The target was a glyoxalase from Actinomycetes.

Target sequence: MASPARGKVTWFELASSDVARAAEFYGELFGWEFNGDVDIYLAASPVEGGIAGGIIPATPDVGSYATFGVEVDDVDDTYARALDKGATSVVAPTDNPGGVRSAYLRDADGSLFAIYRFGASSS

Starting nanobody binder, numbered sequentially along its chain: EVQLVESGGGLVQPGRSLTLSCAASGFTFSVFIMGWYRQAPGKQRELVAAIKDDRTDYADSVKGRFTISRDNAKNSIYLQMNSLRPEDTALYYCAATVPTGLSVTYWGQGTQVTVSS

Modelled complex:
């Protein structure tokens, strides 16, 4: 049985001006558990059947947000195709620890989304 | 207290095998991308292998020879190293990261692997 194709939302992300306060809020509201460093990144454990995510410090340029990460086959190709379709870049494709490449964009209507891939792309 | 404790390093002859283990505690292990990094003398630390759920990623230099695995019930990852070469000699570190993290969240202290005749 083949797995579904890539294009799944597999990660959520919050950017907050006060990461510790946000973690307390979502922890009390939803029972999420957090691991990591409030000054860098807190990882949120999923409830069963849900997806994992994290909270990062907001920056002055982007501000607070709630967004999602879509896993794709090739971050550079998807990023370029998104720009051709009217998206704008927020963060160009970047290598992150753990074998991840990611990028952030806004669609033509300004909605923020992220794309990423864990593992090497074929090209 | 968060801990990543590596074990299983040692001195081995070229062509032989070794298994590294990393036991994690003090955090929700299953959320993280777990990985092995290595640092040879005079070189930068490099990713060797990483695992997220049932997916894996390997450095080109170890593909086909090394296998990473994960046991969430034991909060552990493993690195099976086959066909070892002198250039695999390094200090091997266990690490925990997240998909959008800009730095490694947690590092272990490392275990030495030495491959020589």
């Amino acid at each position: 049985m083949a797995s579904p194709a890539r294009g799944k939302v597999t990660w959520f992300e919050l950017a907050s001006s006060d990461v510790a306060r946000a973690a307390e809020f979502y922890g009390e509201l939803f029972g999420w558990e957090f691991n990591g460093d409030v000054d860098i990144y807190l990882a949120a454990s999923p409830v069963e059947g849900g997806i994992a995510g994290g909270i990062i410090p907001a920056t002055p340029d982007v501000g607070s947000y709630a967004t999602f990460g879509v896993e794709v086959d090739d971050v550079d190709d998807t990023y370029a195709r998104a720009l051709d379709k009217g998206a704008t870049s927020v963060v160009a494709p970047t290598d992150n620890p753990g074998g991840v490449r990611s990028a952030y964009l806004r669609d033509a209507d300004g909605s923020l989304f992220a794309i990423y891939r864990f593992g090497a792309s074929s090209s | 207290e968060v801990q990543l404790v590596e074990s299983g390093g040692g001195l081995v002859q070229p062509g032989r095998s070794l298994t590294l283990s990393c036991a994690a505690s003090g955090f929700t292990f299953s959320v993280f991308i777990m990985g092995w990094y290595r640092q040879a003398p005079g070189k930068q630390r490099e990713l060797v292998a990483a695992i997220k759920d049932d997916r894996t990623d390997y450095a080109d230099s170890v593909k086909g020879r090394f296998t990473i695995s994960r046991d969430n019930a034991k909060n552990s990852i493993y690195l099976q190293m086959n066909s070892l070469r002198p250039e695999d000699t390094a200090l091997y570190y266990c690490a925990a990261t997240v998909p959008t993290g800009l730095s490694v969240t947690y590092w272990g202290q490392g275990t030495q692997v030495t491959v020589s005749s």

However plausible, the structures and binding effects described here were computed, not measured.

## Step 1: T28S and L102I

In the starting binder, Thr28 of CDR1 hydrogen-bonded to target Asn35 and Ser45, while Leu102 of CDR3 only grazed target Asn96 and Pro97. For the T28S/L102I variant, binding was predicted to improve.

Ser28 held no steady contact, but Ile102 packed against target Tyr41, as did binder Ser103. The new packing may have outweighed the lost hydrogen bonds, although neither mutation was tested alone. This variant became the template, the best design so far and the basis for further mutation.

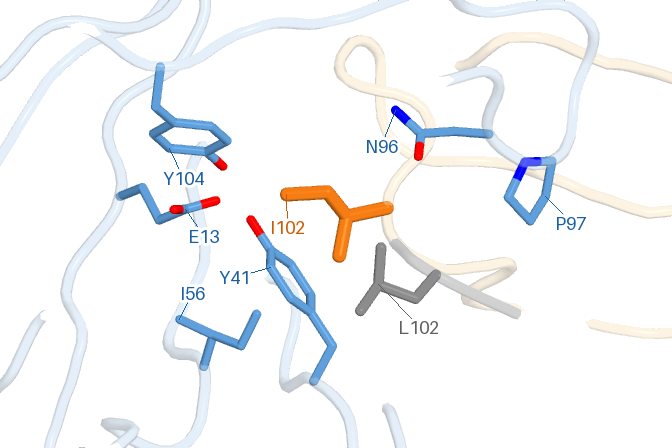
L102I, with the old side chain in gray, the new one in orange, and target residues including Tyr41, Asn96 and Pro97 in blue. Throughout, dashed lines are the polar contacts of just the one model drawn; the text follows the consensus of the predictions, so the two can differ.

## Step 2: I51Y, R55Y and P99M

In CDR2, Ile51 brushed target Phe118, while Arg55 packed against that ring and formed a salt bridge with target Glu71, despite lying near target Arg117. Pro99 of CDR3 rested on target Trp11 and Tyr116. With I51Y, R55Y and P99M made, the nanobody was expected to bind far worse.

No reliable pose emerged, and the template was kept. Losing the salt bridge or the proline's fit could have been responsible.

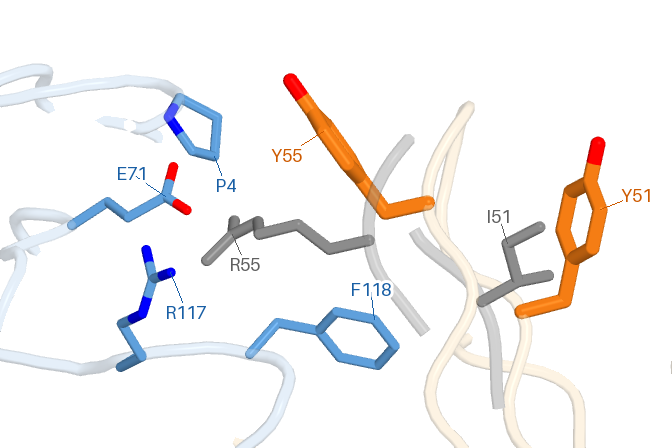
R55Y and I51Y, with target Pro4, Glu71, Arg117 and Phe118.

## Step 3: V31T, I33M and Y106W

Val31 and Ile33 of CDR1 lay against target Pro46 and Phe118, respectively, and Tyr106 of CDR3 packed against and hydrogen-bonded to target Asn35. Applied to the template, V31T, I33M and Y106W strongly disfavored predicted binding.

The binder could not be placed with confidence, so no contacts explained the result. All three mutations were dropped.

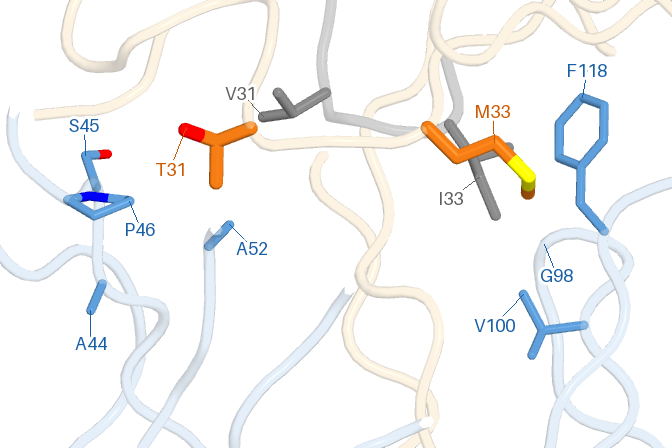
I33M and V31T, with target residues including Pro46, Ala52, Gly98 and Phe118.

## Step 4: I102R

Binder Ile102 packed against target Tyr41. For I102R, the computed verdict on binding was favorable.

The pose shifted, and Arg102 lay against target Ile56 and Tyr104 while hydrogen-bonding to the backbone of target Pro57. CDR1 also regained contact with target Asn35. Arginine probably helped by combining a long stem for packing with a polar tip. I102R joined the template.

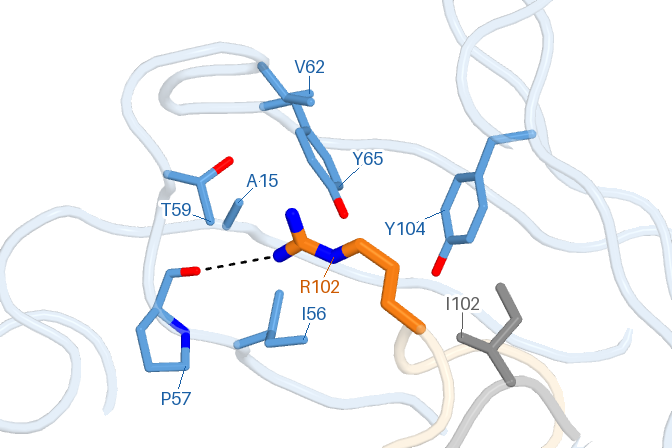
I102R, with the old binder laid onto the new pose, among target residues including Ile56, Pro57 and Tyr104.

## Step 5: T100I and G101L

In CDR3, Thr100 hydrogen-bonded to target Trp11 and Glu13 and packed against target Trp11, Tyr104 and Ala114. The backbone of binder Gly101 bonded to the same glutamate. The T100I/G101L variant was predicted to bind worse.

Ile100 touched target Trp11, Glu13 and Tyr116, and Leu101 touched target Tyr41, but neither kept the hydrogen bonds. Covering a carboxylate with hydrocarbon while removing its partners was the likely cost. The template stood.

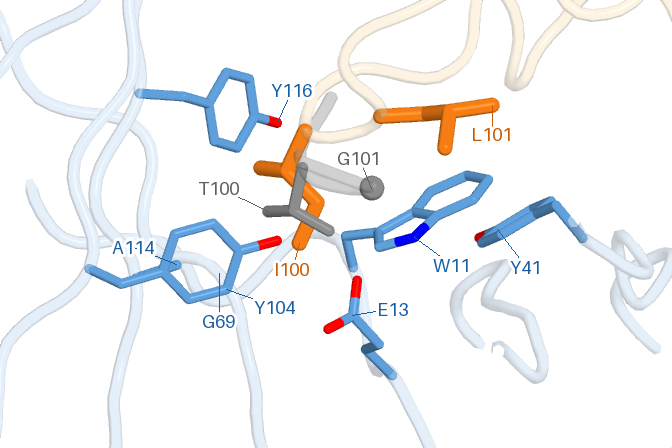
T100I and G101L, with target residues including Trp11, Glu13, Tyr41 and Tyr116.

## Step 6: K52S

Lys52 of CDR2 lay against target Phe118. With K52S made, the nanobody was expected to bind worse.

Ser52 still touched the ring, but contacts elsewhere lapsed, including that of framework Tyr37 with target Pro97. Serine presumably offered less packing surface, and it removed a positive charge near target Glu71. Lysine was retained.

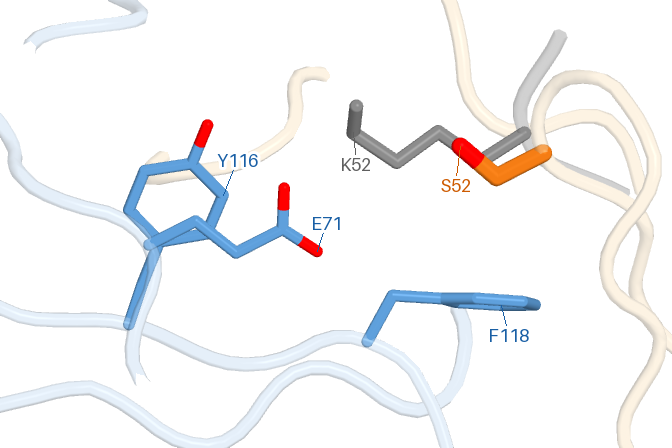
K52S, with target Glu71, Tyr116 and Phe118.

## Step 7: F27L and I33G

In CDR1, Phe27 packed against target Asn35, and Ile33 against target Gly98 and Phe118. Introduced into the template, F27L and I33G heavily disfavored modelled binding.

Both new residues made only glancing contacts, and binder Asp57 also left target Phe118. Removing the isoleucine side chain probably opened a gap beside that ring, though F27L may have contributed. Neither was kept.

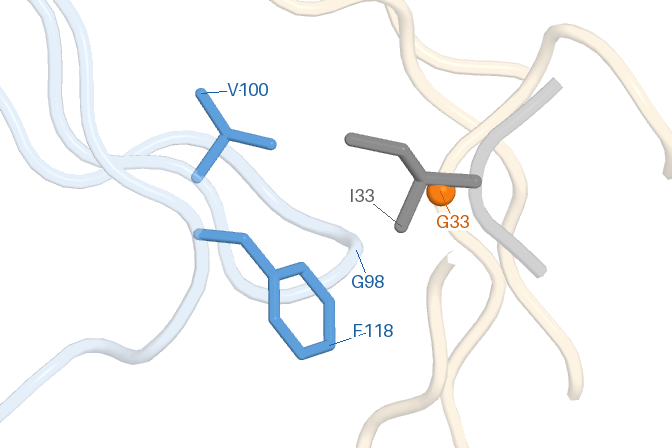
I33G, with target Gly98, Val100 and Phe118.

## Step 8: S28T, D57L and G101R

Binder Ser28 and Gly101 hydrogen-bonded through their backbones to target Asn35 and Glu13, respectively. Asp57 of CDR2 sat against target Phe118 and Gly119. Taking S28T, D57L and G101R together, the predicted verdict was favorable.

Thr28 bonded to the backbone of target Ala43 and packed against target Ala43 and Ser45. Leu57 covered target Gly99 and Phe118. Arg101 formed a salt bridge with target Glu13, hydrogen-bonded to target Tyr104 and leaned on target Ile56. Pairing the glutamate's charge and giving the phenyl ring a nonpolar neighbor were both plausible gains, but the credit could not be divided. All three mutations entered the template.

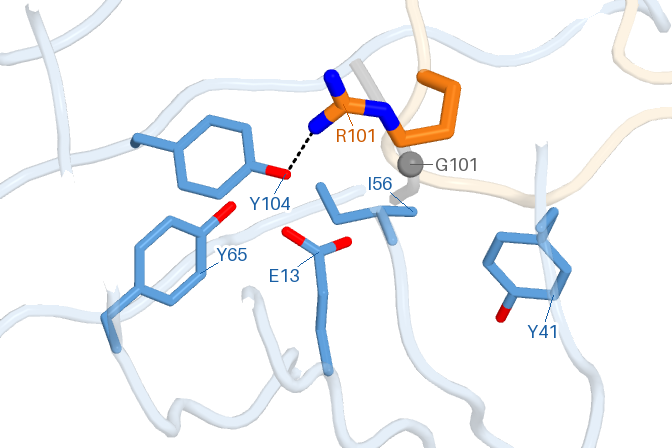
G101R, with target Glu13, Tyr41, Ile56, Tyr65 and Tyr104.

## Step 9: F32Y

Phe32 of CDR1 rested on target Tyr41 and Ala43. For the F32Y variant, predicted binding was far worse.

Tyr32 kept only the alanine contact, and the hydrogen bonds from binder Gly26 and Thr28 to the target backbone at Gly36 and Ala43 disappeared. The site apparently could not take an added hydroxyl without disturbing the loop. Phenylalanine stayed.

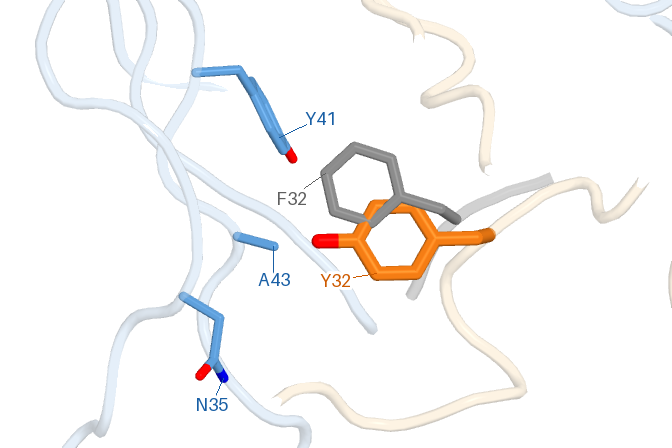
F32Y, with target Asn35, Tyr41 and Ala43.

## Step 10: S103Y

Ser103 of CDR3 scarcely reached target Pro97. With S103Y made, the nanobody was expected to bind about equally well.

Tyr103 was just as loosely engaged, and binder Arg102 lost its contact with target Thr94. The position seemed to have room for a ring but little for it to grip. The template was unchanged.

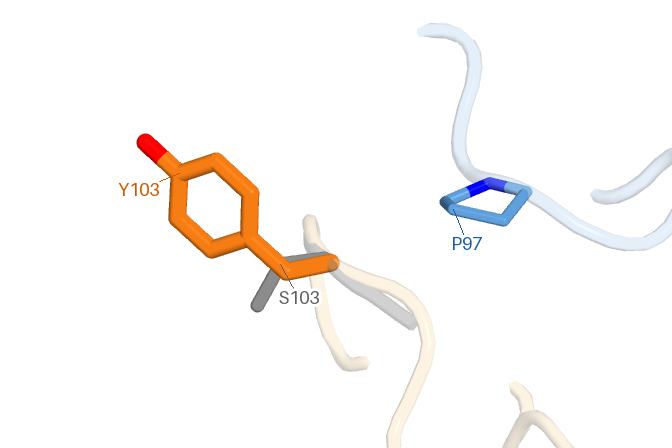
S103Y, with target Pro97.

## Step 11: P99Q

Binder Pro99 packed against target Trp11 and Tyr116, and its backbone hydrogen-bonded to target Asn96. Applied to the template, P99Q strongly disfavored predicted binding.

Gln99 touched both rings and target Val100, and bonded to Tyr116 instead of Asn96. The hydrogen bonds from CDR1 to the target backbone were again lost. Local contacts did not explain so large a decline; proline's rigidity may have held CDR3 in a useful shape. The mutation was set aside.

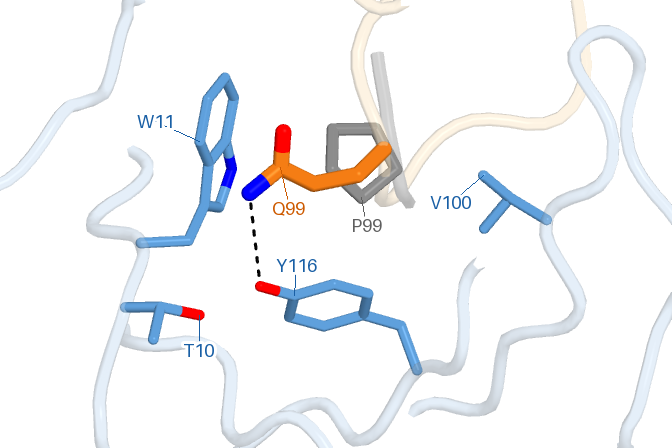
P99Q, with target Thr10, Trp11, Val100 and Tyr116.

## Step 12: V31A and R101M

Binder Val31 nestled among target Trp11, Pro46 and Ala52, while binder Arg101 paired with target Glu13 and contacted target Ile56 and Tyr104. For V31A with R101M, the computed verdict was highly unfavorable.

Ala31 merely skimmed target Ala52. Met101 packed against target Ser102, Tyr104 and Ala114 but could not replace the salt bridge. Either the underfilled nonpolar site or the lost charge could have caused the decline, and neither mutation was adopted.

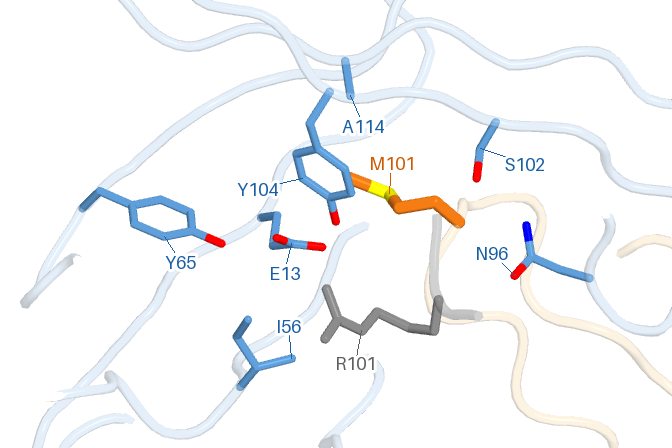
R101M, with target residues including Glu13, Ser102, Tyr104 and Ala114.

## Step 13: T28A and V31P

Binder Thr28 bonded to the backbone of target Ala43 and touched target Ser45, and binder Val31 contacted target Trp11, Pro46 and Ala52. The T28A/V31P variant was predicted to bind much worse.

Ala28 made only faint contacts, and Pro31 kept target Trp11 alone. The salt bridge from binder Arg101 to target Glu13 also broke, suggesting that a lost hydroxyl or a constrained backbone in CDR1 could unsettle CDR3. The template was retained.

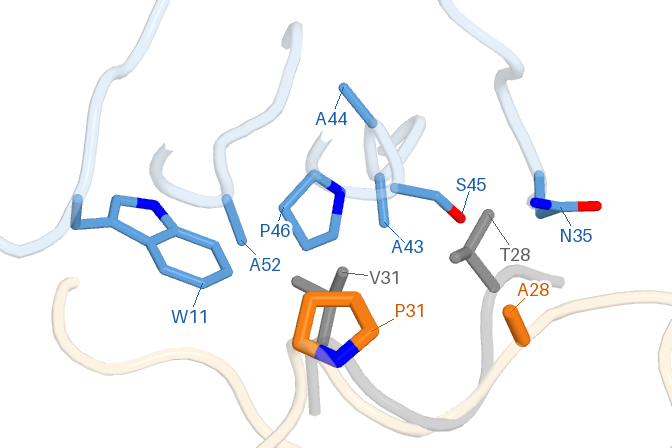
V31P and T28A, with target residues including Trp11, Ala43, Pro46 and Ala52.

## Step 14: R102N

In this template, binder Arg102 packed only against target Thr94. With R102N made, the nanobody was expected to bind far worse.

Asn102 touched target Ile56, while binder Val2, Gly26 and Thr28 lost contacts. Leaving Thr94 was a poor explanation, since that contact had lapsed harmlessly in step 10. Arginine's length or charge may instead have supported the overall pose, and it was kept.

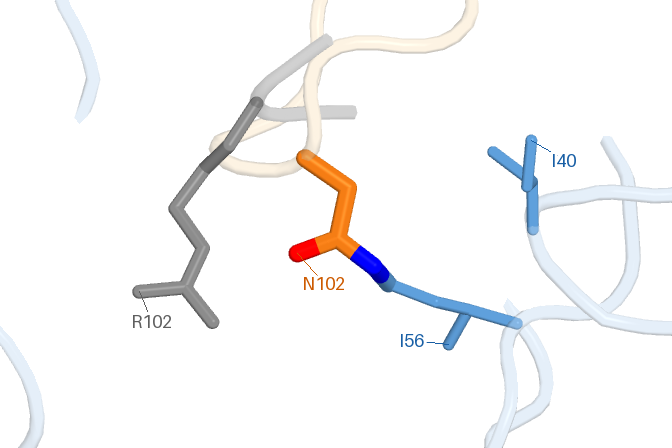
R102N, with the old binder laid onto the new pose, beside target Ile40 and Ile56.

## Step 15: A50K

Ala50 of CDR2 fitted against target Gly98 and Phe118. Placed in the template, A50K greatly disfavored modelled binding.

Lys50 hydrogen-bonded to the backbones of both residues, but the pose shifted and CDR1 lost its bonds to target Gly36 and Ala43. The long side chain probably displaced the binder from a site suited to a methyl group. Alanine remained.

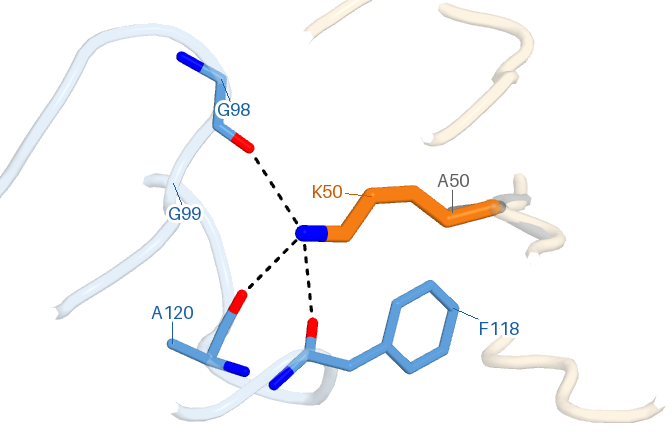
A50K, with the old binder laid onto the new pose, beside target Gly98, Gly99, Phe118 and Ala120.

## Step 16: V31Q, I51V and V98F

Binder Val31 touched target Trp11, Pro46 and Ala52, binder Ile51 grazed target Phe118, and Val98 of CDR3 lay against target Trp11 and Tyr41. Considering V31Q, I51V and V98F together, the predicted verdict was strongly unfavorable.

Gln31 lost the tryptophan contact, and Val51 remained marginal. Phe98 kept both aromatic partners and reached target Ala52 and Gly53, but CDR1 again lost its bonds to the target backbone. Two enlarged side chains converging on target Ala52 may have crowded the site. None of the three was carried forward.

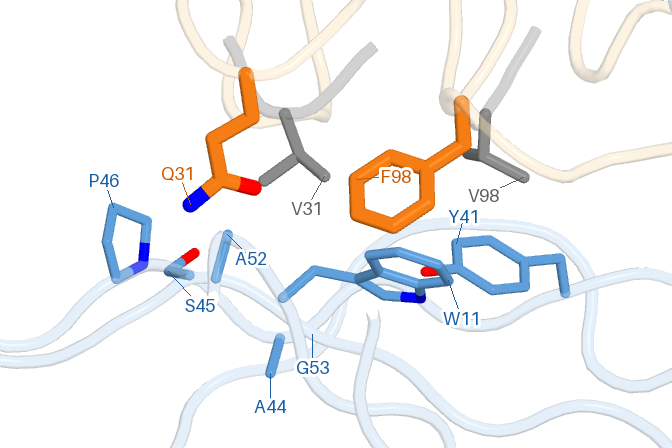
V31Q and V98F, with target residues including Trp11, Tyr41, Pro46, Ala52 and Gly53.

## What the predictions favored

The template from step 8 was the best of the series, with predicted binding far better than the starting design's and a moderately confident interface. Its net mutations were D57L, G101R and L102R, position 28 having returned to threonine.

Final sequence: EVQLVESGGGLVQPGRSLTLSCAASGFTFSVFIMGWYRQAPGKQRELVAAIKDDRTLYADSVKGRFTISRDNAKNSIYLQMNSLRPEDTALYYCAATVPTRRSVTYWGQGTQVTVSS

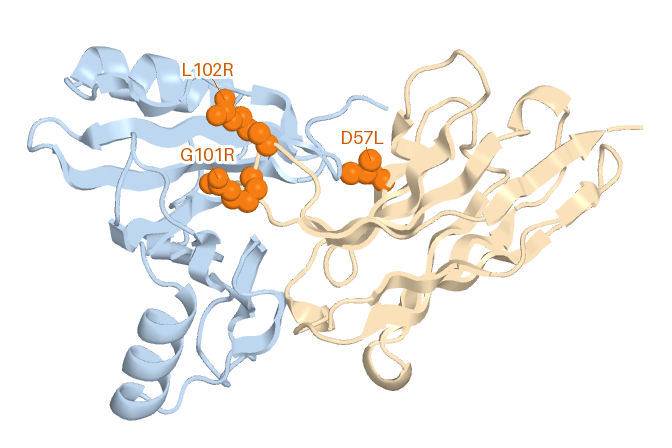
The whole final complex, with the target in pale blue, the binder in pale orange and side chains differing from the start as orange spheres.

In CDR3, the predictions favored compact nonpolar residues, Val98 and Pro99, against target Trp11, Tyr41 and Tyr116. Next to them, they favored polar partners for target Glu13 and Tyr104: a hydroxyl at binder position 100 and a positive charge at 101, though neither was tested alone. At binder position 102, arginine outranked isoleucine and asparagine.

Around target Phe118, the favored binder offered nonpolar Ile33 and Leu57 and a small Ala50, while its Lys52 and Arg55 packed against the ring and paired with target Glu71. In CDR1, it combined a hydrogen-bonding Thr28 with nonpolar Val31 and Phe32 along target Tyr41 to Pro46.

The predictions argued against hydrophobic replacements beside target Glu13, trimming the side chains around target Phe118, replacing binder Pro99, and adding bulk or polarity at binder positions 32 and 50. New local contacts did not compensate when CDR1 lost its hold on the target backbone.